# Shaping a minibinder for a polymerase nucleotidyl transferase domain

A tryptophan on a helix is the most distinctive residue of this site, which also takes in neighbouring strands and loops. The target is a polymerase nucleotidyl transferase domain-containing protein from unclassified Planctomycetota, and the binder is a helical miniprotein of 94 residues.

Target sequence: MPVRSTGSADMQMSAEEHDALSRVAQALRDRFGAKEVILYGSAARGQLDEESDIDLLVVLPRMDWEIQKQIIGVCFEAQLVCGRVFSATCFTTQEMASSPLRSSPLVLAARREGQDL

Starting binder: MRRRRRRRRRKRFRAFLLFLKLAIEFSRDNSEAGAEIYRVLQRFFVFARHAAHDPSGPPVLRAIRARVEELIRRYSLSDRVRALIRAIFEIFER

A model of the two together, with the target as the first chain:
């Protein structure tokens, strides 16, 4: 195994924010079958400030309003705990396989700079 | 830089509240429309934050906006929901 890992972005998240992020990522994978949960944006770049959201790109096998509503709830609960907005932008696996949105600046940036959680 | 930072924070807070209100409206009414429109609008909001940094951003943003307009025509949305959608777009046109 590598002796030194540099996978840690210089994220300035508090311990409370890290806990909340871990719980959101766990919920997305366990409850909704997320295949990818990518932290991106200023948090991933180590440039988090008071105006920054915790930005997540989420890829999951299916989406309907019940699933979307529950994901909004998970993110809102995290915000209530730590005071920071969690923004989860969701795509389906089909969209990532066949939609032009997979080549959008958002998705490309998330894949280039992001951390799969 | 302090003025620009405060303006961005106000934009994000206003957008957050509008999306929360929109989610409440879709949960009460037109949940099938909500599944499509909410996701497309959320993508618009996120993409708009990144559009200034990528020359391919504006065409994607226009396509997303066109998709929202198509969905608005397809579903019989209430005046309240339409006003919320308009307010979200206006955040990024100012």
């Amino acid at each position: 195994m590598p002796v030194r890992s540099t996978g840690s972005a210089d994220m300035q998240m508090s311990a409370e924010e890290h806990d909340a992020l871990s719980r959101v990522a766990q919920a997305l994978r366990d409850r909704f079958g997320a295949k990818e949960v990518i932290l991106y944006g200023s948090a991933a770049r180590g440039q988090l400030d008071e105006e920054s959201d915790i930005d997540l790109l989420v890829v999951l096998p299916r989406m309907d309003w019940e699933i979307q509503k529950q994901i909004i709830g998970v993110c809102f609960e995290a915000q209530l705990v730590c005071g920071r907005v969690f923004s989860a932008t969701c795509f389906t696996t089909q969209e990532m396989a066949s939609s032009p949105l997979r080549s959008s600046p958002l998705v490309l940036a998330a894949r280039r700079e992001g951390q799969d959680l | 830089m302090r003025r620009r930072r405060r303006r961005r924070r106000r934009k994000r807070f206003r957008a957050f509240l509008l999306f929360l209100k929109l989610a409440i409206e879709f949960s009460r009414d037109n949940s099938e429309a909500g599944a499509e429109i909410y996701r497309v609008l959320q993508r618009f909001f996120v993409f708009a934050r990144h559009a200034a940094h990528d020359p391919s951003g504006p065409p994607v943003l226009r396509a997303i906006r066109a998709r929202v307009e198509e969905l608005i025509r397809r579903y019989s949305l209430s005046d309240r929901v339409r006003a919320l959608i308009r307010a979200i777009f206006e955040i990024f046109e100012r």

All structures and effects described here are a model's predictions, plausible but unverified by experiment. Each candidate makes substitutions in the best design so far and is compared with it.

## Helix 2 and the surface it faces

Would you expect F47->H to destabilise the binder–target complex?

Result: No, the complex is likely stabilised. The starting design has no reliable placement on the target. Now H47, on binder helix 2, hydrogen-bonds to the target's S104 and rests against S104 and L106. Histidine keeps a flat ring but adds polar nitrogens, which probably suits a serine beside a leucine. The substitution is kept.

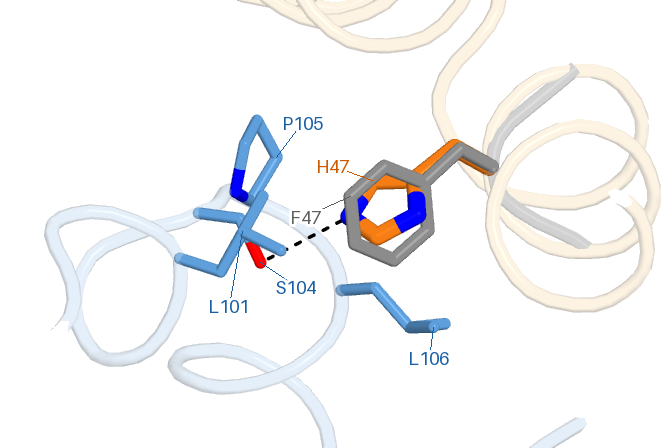
F47->H beside the target's S104 and L106, with the old side chain gray, the new one orange and target residues blue. Throughout, dashed lines are the polar contacts of just the one model drawn; the text counts only contacts that most of the models share.

Good or bad for predicted binding: V46->A?

Result: Good. On helix 2, valine touches the target's T89 and L106, and alanine only T89. The binder's R5, R43 and H50 newly reach the target's E51, T89 and P105, respectively, although H50 loses Y40 and its hydrogen bond to D55. A smaller side chain may let the helix settle differently. A46 is carried forward.

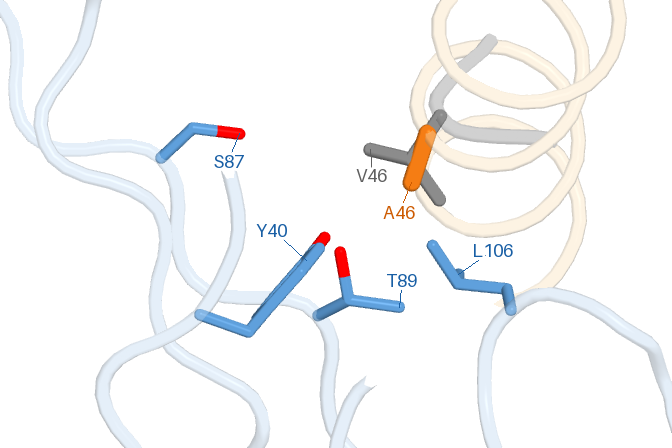
V46->A with the target's T89 and L106.

How does S31->V/Y38->K/R39->M compare with the best design so far in predicted affinity?

Result: It falls far short, and the binder no longer has a dependable placement. Before these helix 2 substitutions, S31 touches the target's W65, Y38 lies against W65, Q68 and I72, and R39 contacts M63 and forms a salt bridge with E95. Removing an aromatic ring and a charge pair could both be costly, but no substitution can be singled out.

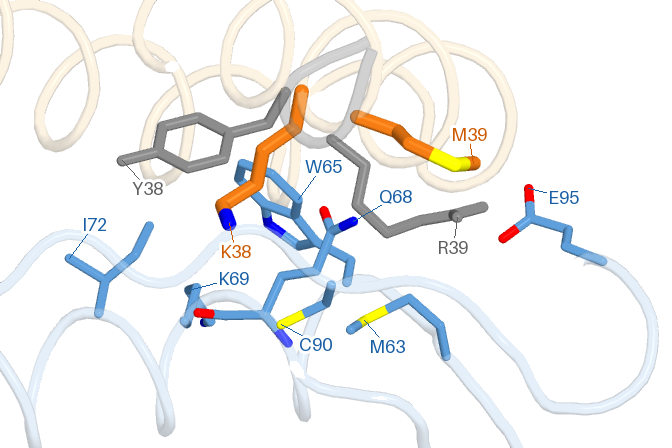
Y38->K and R39->M near the target's M63, W65, Q68, I72 and E95.

Does R43->E raise, lower or preserve predicted binding?

Result: It lowers it sharply. From helix 2, arginine contacts the target's T89 and F91, hydrogen-bonds to the C90 backbone and pairs with E95. Glutamate merely grazes S104 and P105, and helix 1 contacts rearrange. The likely problem is an acid that faces another acid and has no side-chain hydrogen to donate to the backbone.

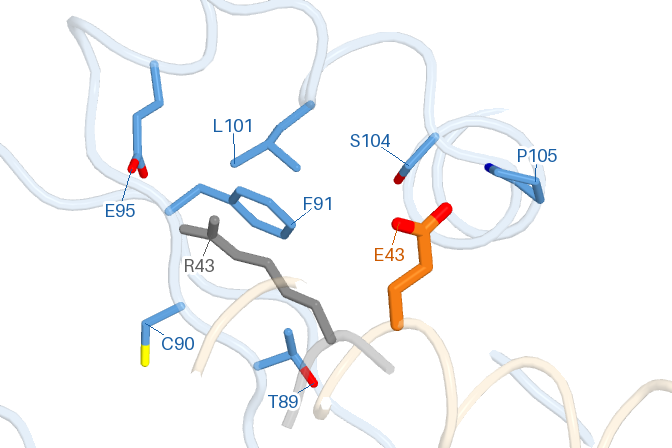
R43->E with the target's T89, C90, F91, E95, S104 and P105.

## The flanking helices and charged edges

Would you expect R8->Y/S27->Q/I64->V to destabilise the complex?

Result: Yes, it is likely much less stable. On helix 1, position 8 makes no lasting contact either way, while position 27 trades a hydrogen bond to the target's W65 for packing against W65 and K69. On helix 3, the shorter V64 loses the target's L101. The binder's R5 also parts from E51, and H50 from P105 and L106. The lost hydrogen bond and nonpolar contacts are plausible causes, but their shares are unknown.

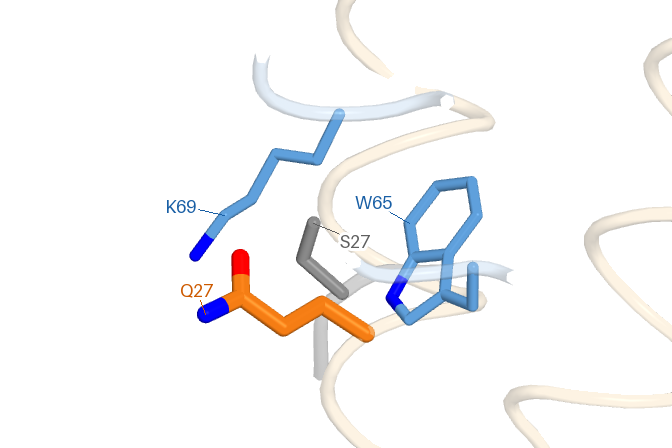
S27->Q beside the target's W65 and K69.

Is S27->E/R49->K good or bad for predicted binding?

Result: Good. The binder's E27 preserves the hydrogen bond to the target's W65 and adds packing and a salt bridge with K69. On helix 2, K49 pairs with the target's D53 and D55, where arginine reaches only D55. The binder's R8 and R9 also gain salt bridges to the target's D49 and E51. Better charge matching probably helps, though neither substitution is tested alone. Both are kept.

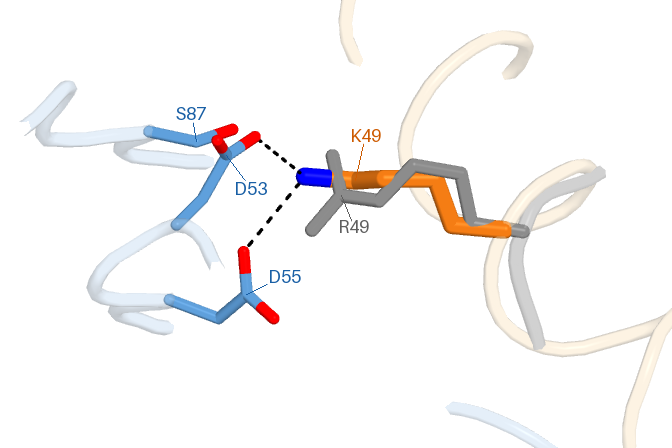
R49->K with the target's D53 and D55.

How does V60->E compare with the best design so far in modelled affinity?

Result: It falls short. Both side chains reach from helix 3 to the target's P105, and the binder's A35 gains contact with D64, so the contacts do not explain the decline. Possibly a charge is costly to shield from water against a nonpolar proline ring.

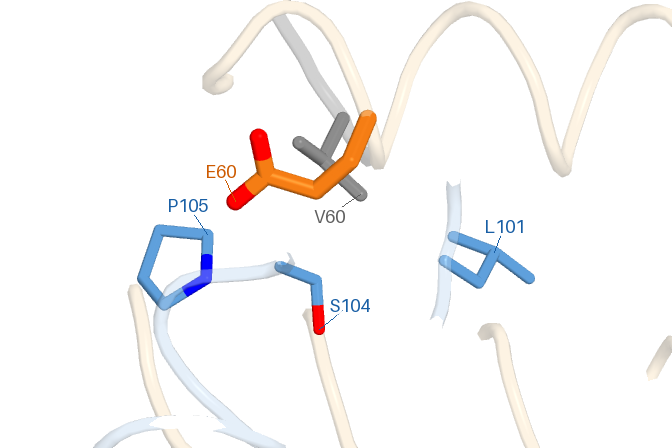
V60->E near the target's P105.

## Around W65 and along helix 1

Indicate whether G34->M is expected to raise, lower or preserve binding.

Result: It lowers it greatly. Glycine on helix 2 only brushes the target's W65, while methionine presses against it. Elsewhere, the binder's R8 loses its salt bridge to D49 and R43 loses T89. Glycine may leave room that the tryptophan needs, so filling it could displace the binder.

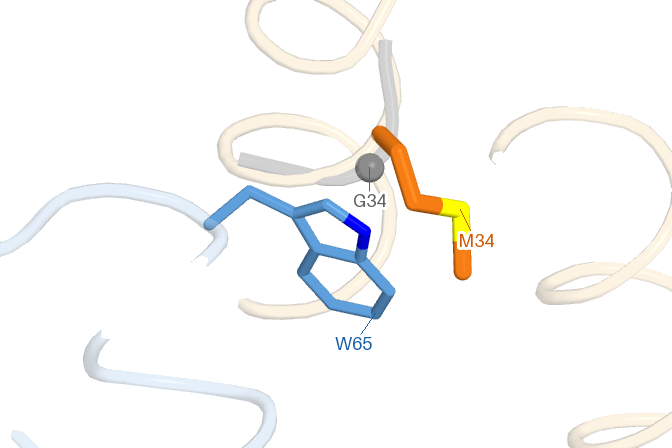
G34->M beside the target's W65.

Would you expect F16->R to destabilise the complex?

Result: No, stability likely stays about the same. Phenylalanine on helix 1 contacts the target's F76, Q79 and V85, and arginine retains only V85. The binder's A35 gains D64. This aromatic packing appears dispensable, but with no clear gain the substitution is not adopted here.

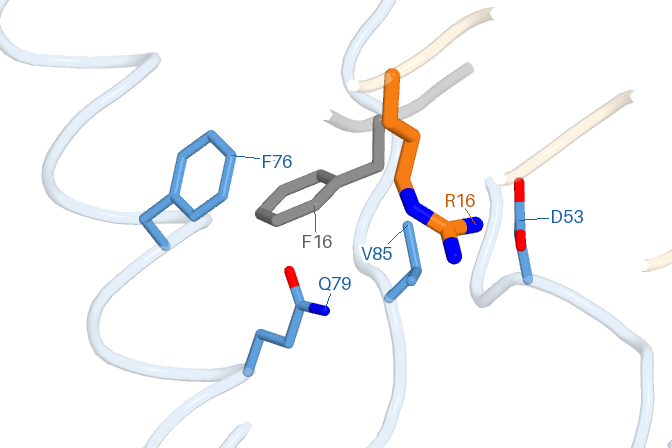
F16->R with the target's F76, Q79 and V85.

Good or bad for modelled binding: R9->H/I72->F?

Result: Bad. On helix 1, arginine packs and forms a salt bridge with the target's E51, which histidine hardly reaches. The binder's R5 and R8 also lose E51 and D49, respectively. Binder position 72, on helix 3, has no persistent target contact with either side chain, so any effect there is presumably indirect. This candidate alone cannot separate the substitutions.

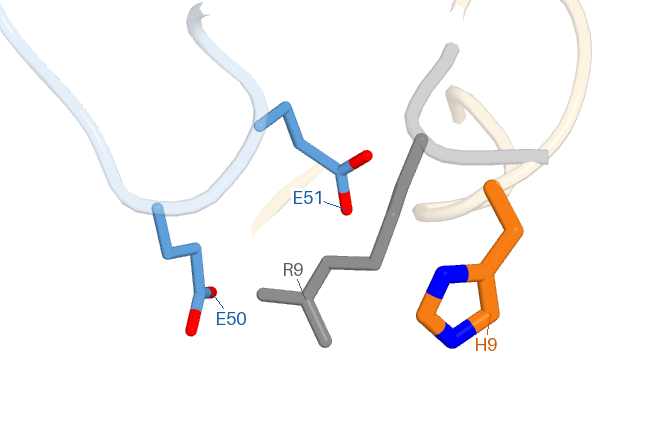
R9->H near the target's E50 and E51.

How does S31->P compare with the best design so far in predicted affinity?

Result: It matches it closely. Serine and proline both rest on the target's W65. Proline often disrupts helices, but this position lies at the beginning of helix 2, where its rigid ring is probably easier to accommodate. The best design so far is unchanged.

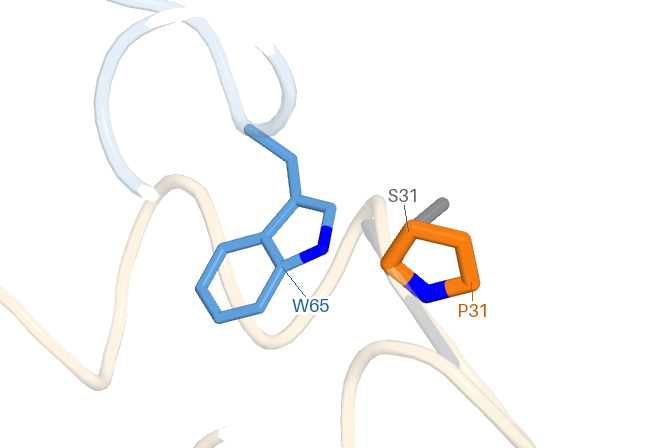
S31->P beside the target's W65.

Does A23->M raise, lower or preserve computed binding?

Result: It lowers it substantially. Alanine on helix 1 touches the target's W65. Methionine reaches both W65 and the target's I72, but the binder's F16 loses V85. As at position 34, extra bulk beside the tryptophan may push a helix out of place, so added contact need not mean a better fit.

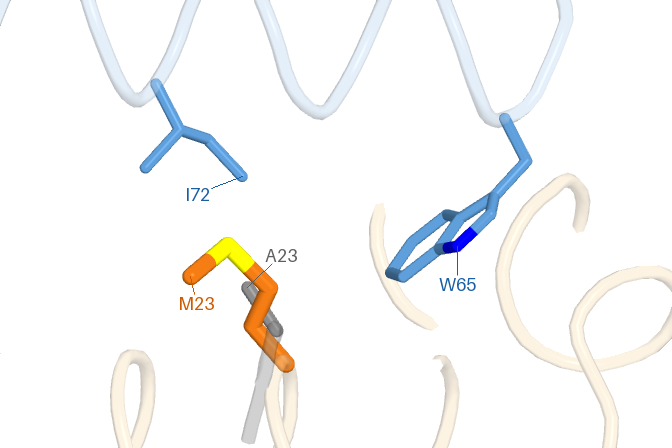
A23->M with the target's W65 and I72.

## Across helices 1 and 2

Would you expect F16->R/S31->P/R43->W to destabilise the complex?

Result: No, it is likely stabilised. The binder's R16 gives up the target's F76 and Q79, keeps V85 and now forms a salt bridge with D53, while P31 stays on W65. W43 loses T89 and arginine's salt bridge, but retains the hydrogen bond to the C90 backbone and lies against F91, E95 and L101. The binder's R39 gains C90 and H50 regains Y40, while H50 and V60 leave P105.

Tryptophan offers both a hydrogen-bond donor and a broad nonpolar face, which may suit this spot. The other substitutions are each neutral alone, which points toward W43, but it is never isolated and the combination may matter. All three are carried forward.

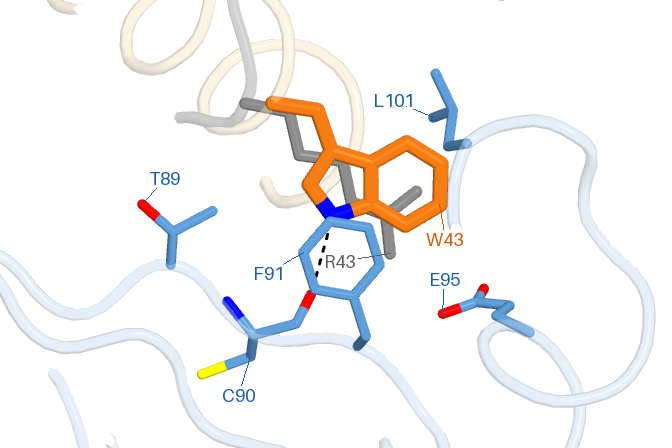
R43->W with the target's C90, F91, E95 and L101.

Is G34->A/A35->L good or bad for predicted binding?

Result: Bad. On helix 2, A34 packs against the target's W65, which glycine scarcely touches, and L35 adds M63 to alanine's contacts with D64 and W65. The binder's E27 stops packing on W65, and R39 swaps packing on C90 for a hydrogen bond to its backbone. Crowding near the tryptophan would agree with G34->M, although either substitution could be responsible.

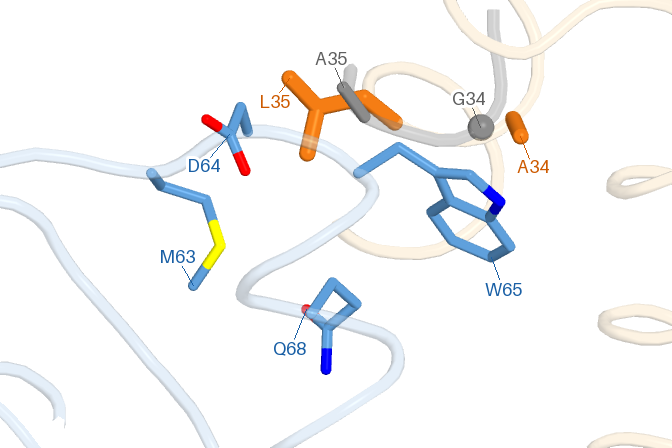
G34->A/A35->L with the target's M63, D64 and W65.

How does R9->H compare with the best design so far in expected affinity?

Result: The two are about level, and R9 stays. Histidine still touches the target's E51 but loses the salt bridge, which therefore seems to contribute little. This shifts suspicion for the earlier R9->H/I72->F decline toward I72->F or the pairing, though the surrounding design has since changed.

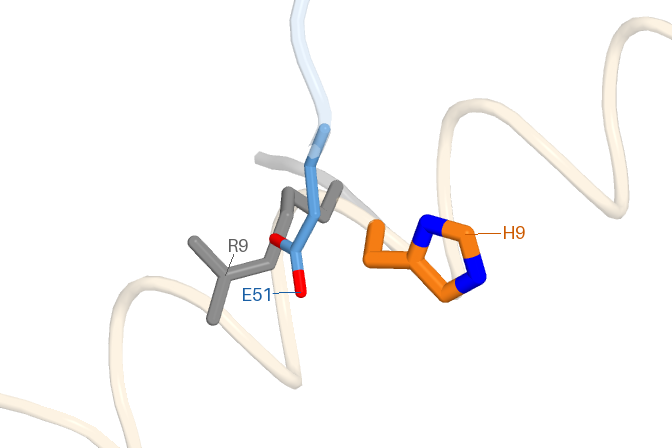
R9->H beside the target's E51.

Indicate whether H50->I raises, lowers or preserves predicted binding.

Result: It roughly preserves it. Histidine on helix 2 contacts the target's Y40 and L106 and hydrogen-bonds to D55. Isoleucine keeps only L106, and the binder's A51 loses P105. The contacts do not show why these losses cost so little. H50 is retained.

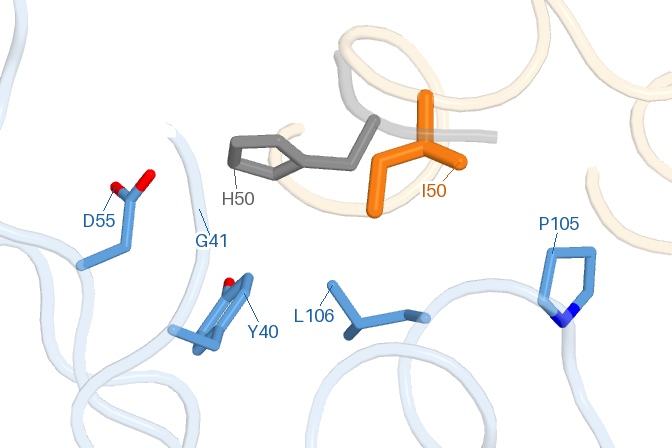
H50->I with the target's Y40, D55, P105 and L106.

## What this target wants from a binder

The best design overall carries F16->R/S27->E/S31->P/R43->W/V46->A/H47->H's parent change from F47/R49->K; that is, it has R16, E27, P31, W43, A46, H47 and K49. It is predicted to bind far better than the start, with a confidently modelled interface.

Final binder: MRRRRRRRRRKRFRARLLFLKLAIEFERDNPEAGAEIYRVLQWFFAHAKHAAHDPSGPPVLRAIRARVEELIRRYSLSDRVRALIRAIFEIFER

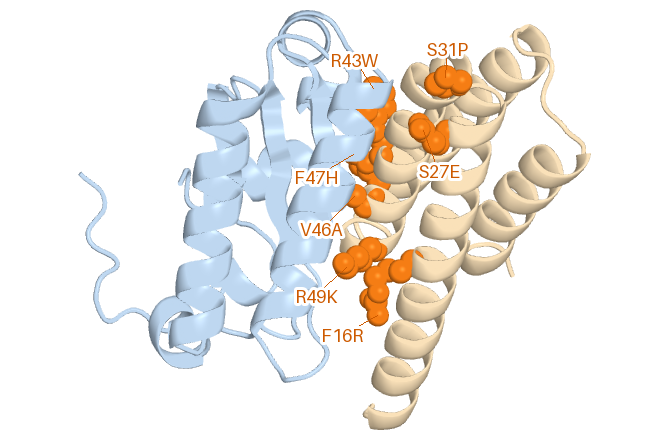
The whole final complex, with the target pale blue, the binder pale orange and side chains that differ from the start as orange spheres.

The predictions favor helix 2 as the core of the interface. They favor histidine at binder position 47 to meet the target's S104 and L106, alanine at 46, and a large hydrogen-bond donor at 43 for the C90 backbone, with tryptophan in the best combination.

Around the target's W65, they favor small residues at binder positions 23 and 34, and perhaps 35. The aromatic Y38, the positive R39 and the nonpolar I64 are worth retaining, although each is changed only within a group. At the edges, the favored pairing is an acid at 27 for the target's K69 and lysine at 49 for D53 and D55. Binder positions 9, 16, 31 and 50 tolerate the alternatives tried.

The predictions argue against glutamate at binder positions 43 and 60, and against added bulk beside the target's W65, even when it creates new contacts.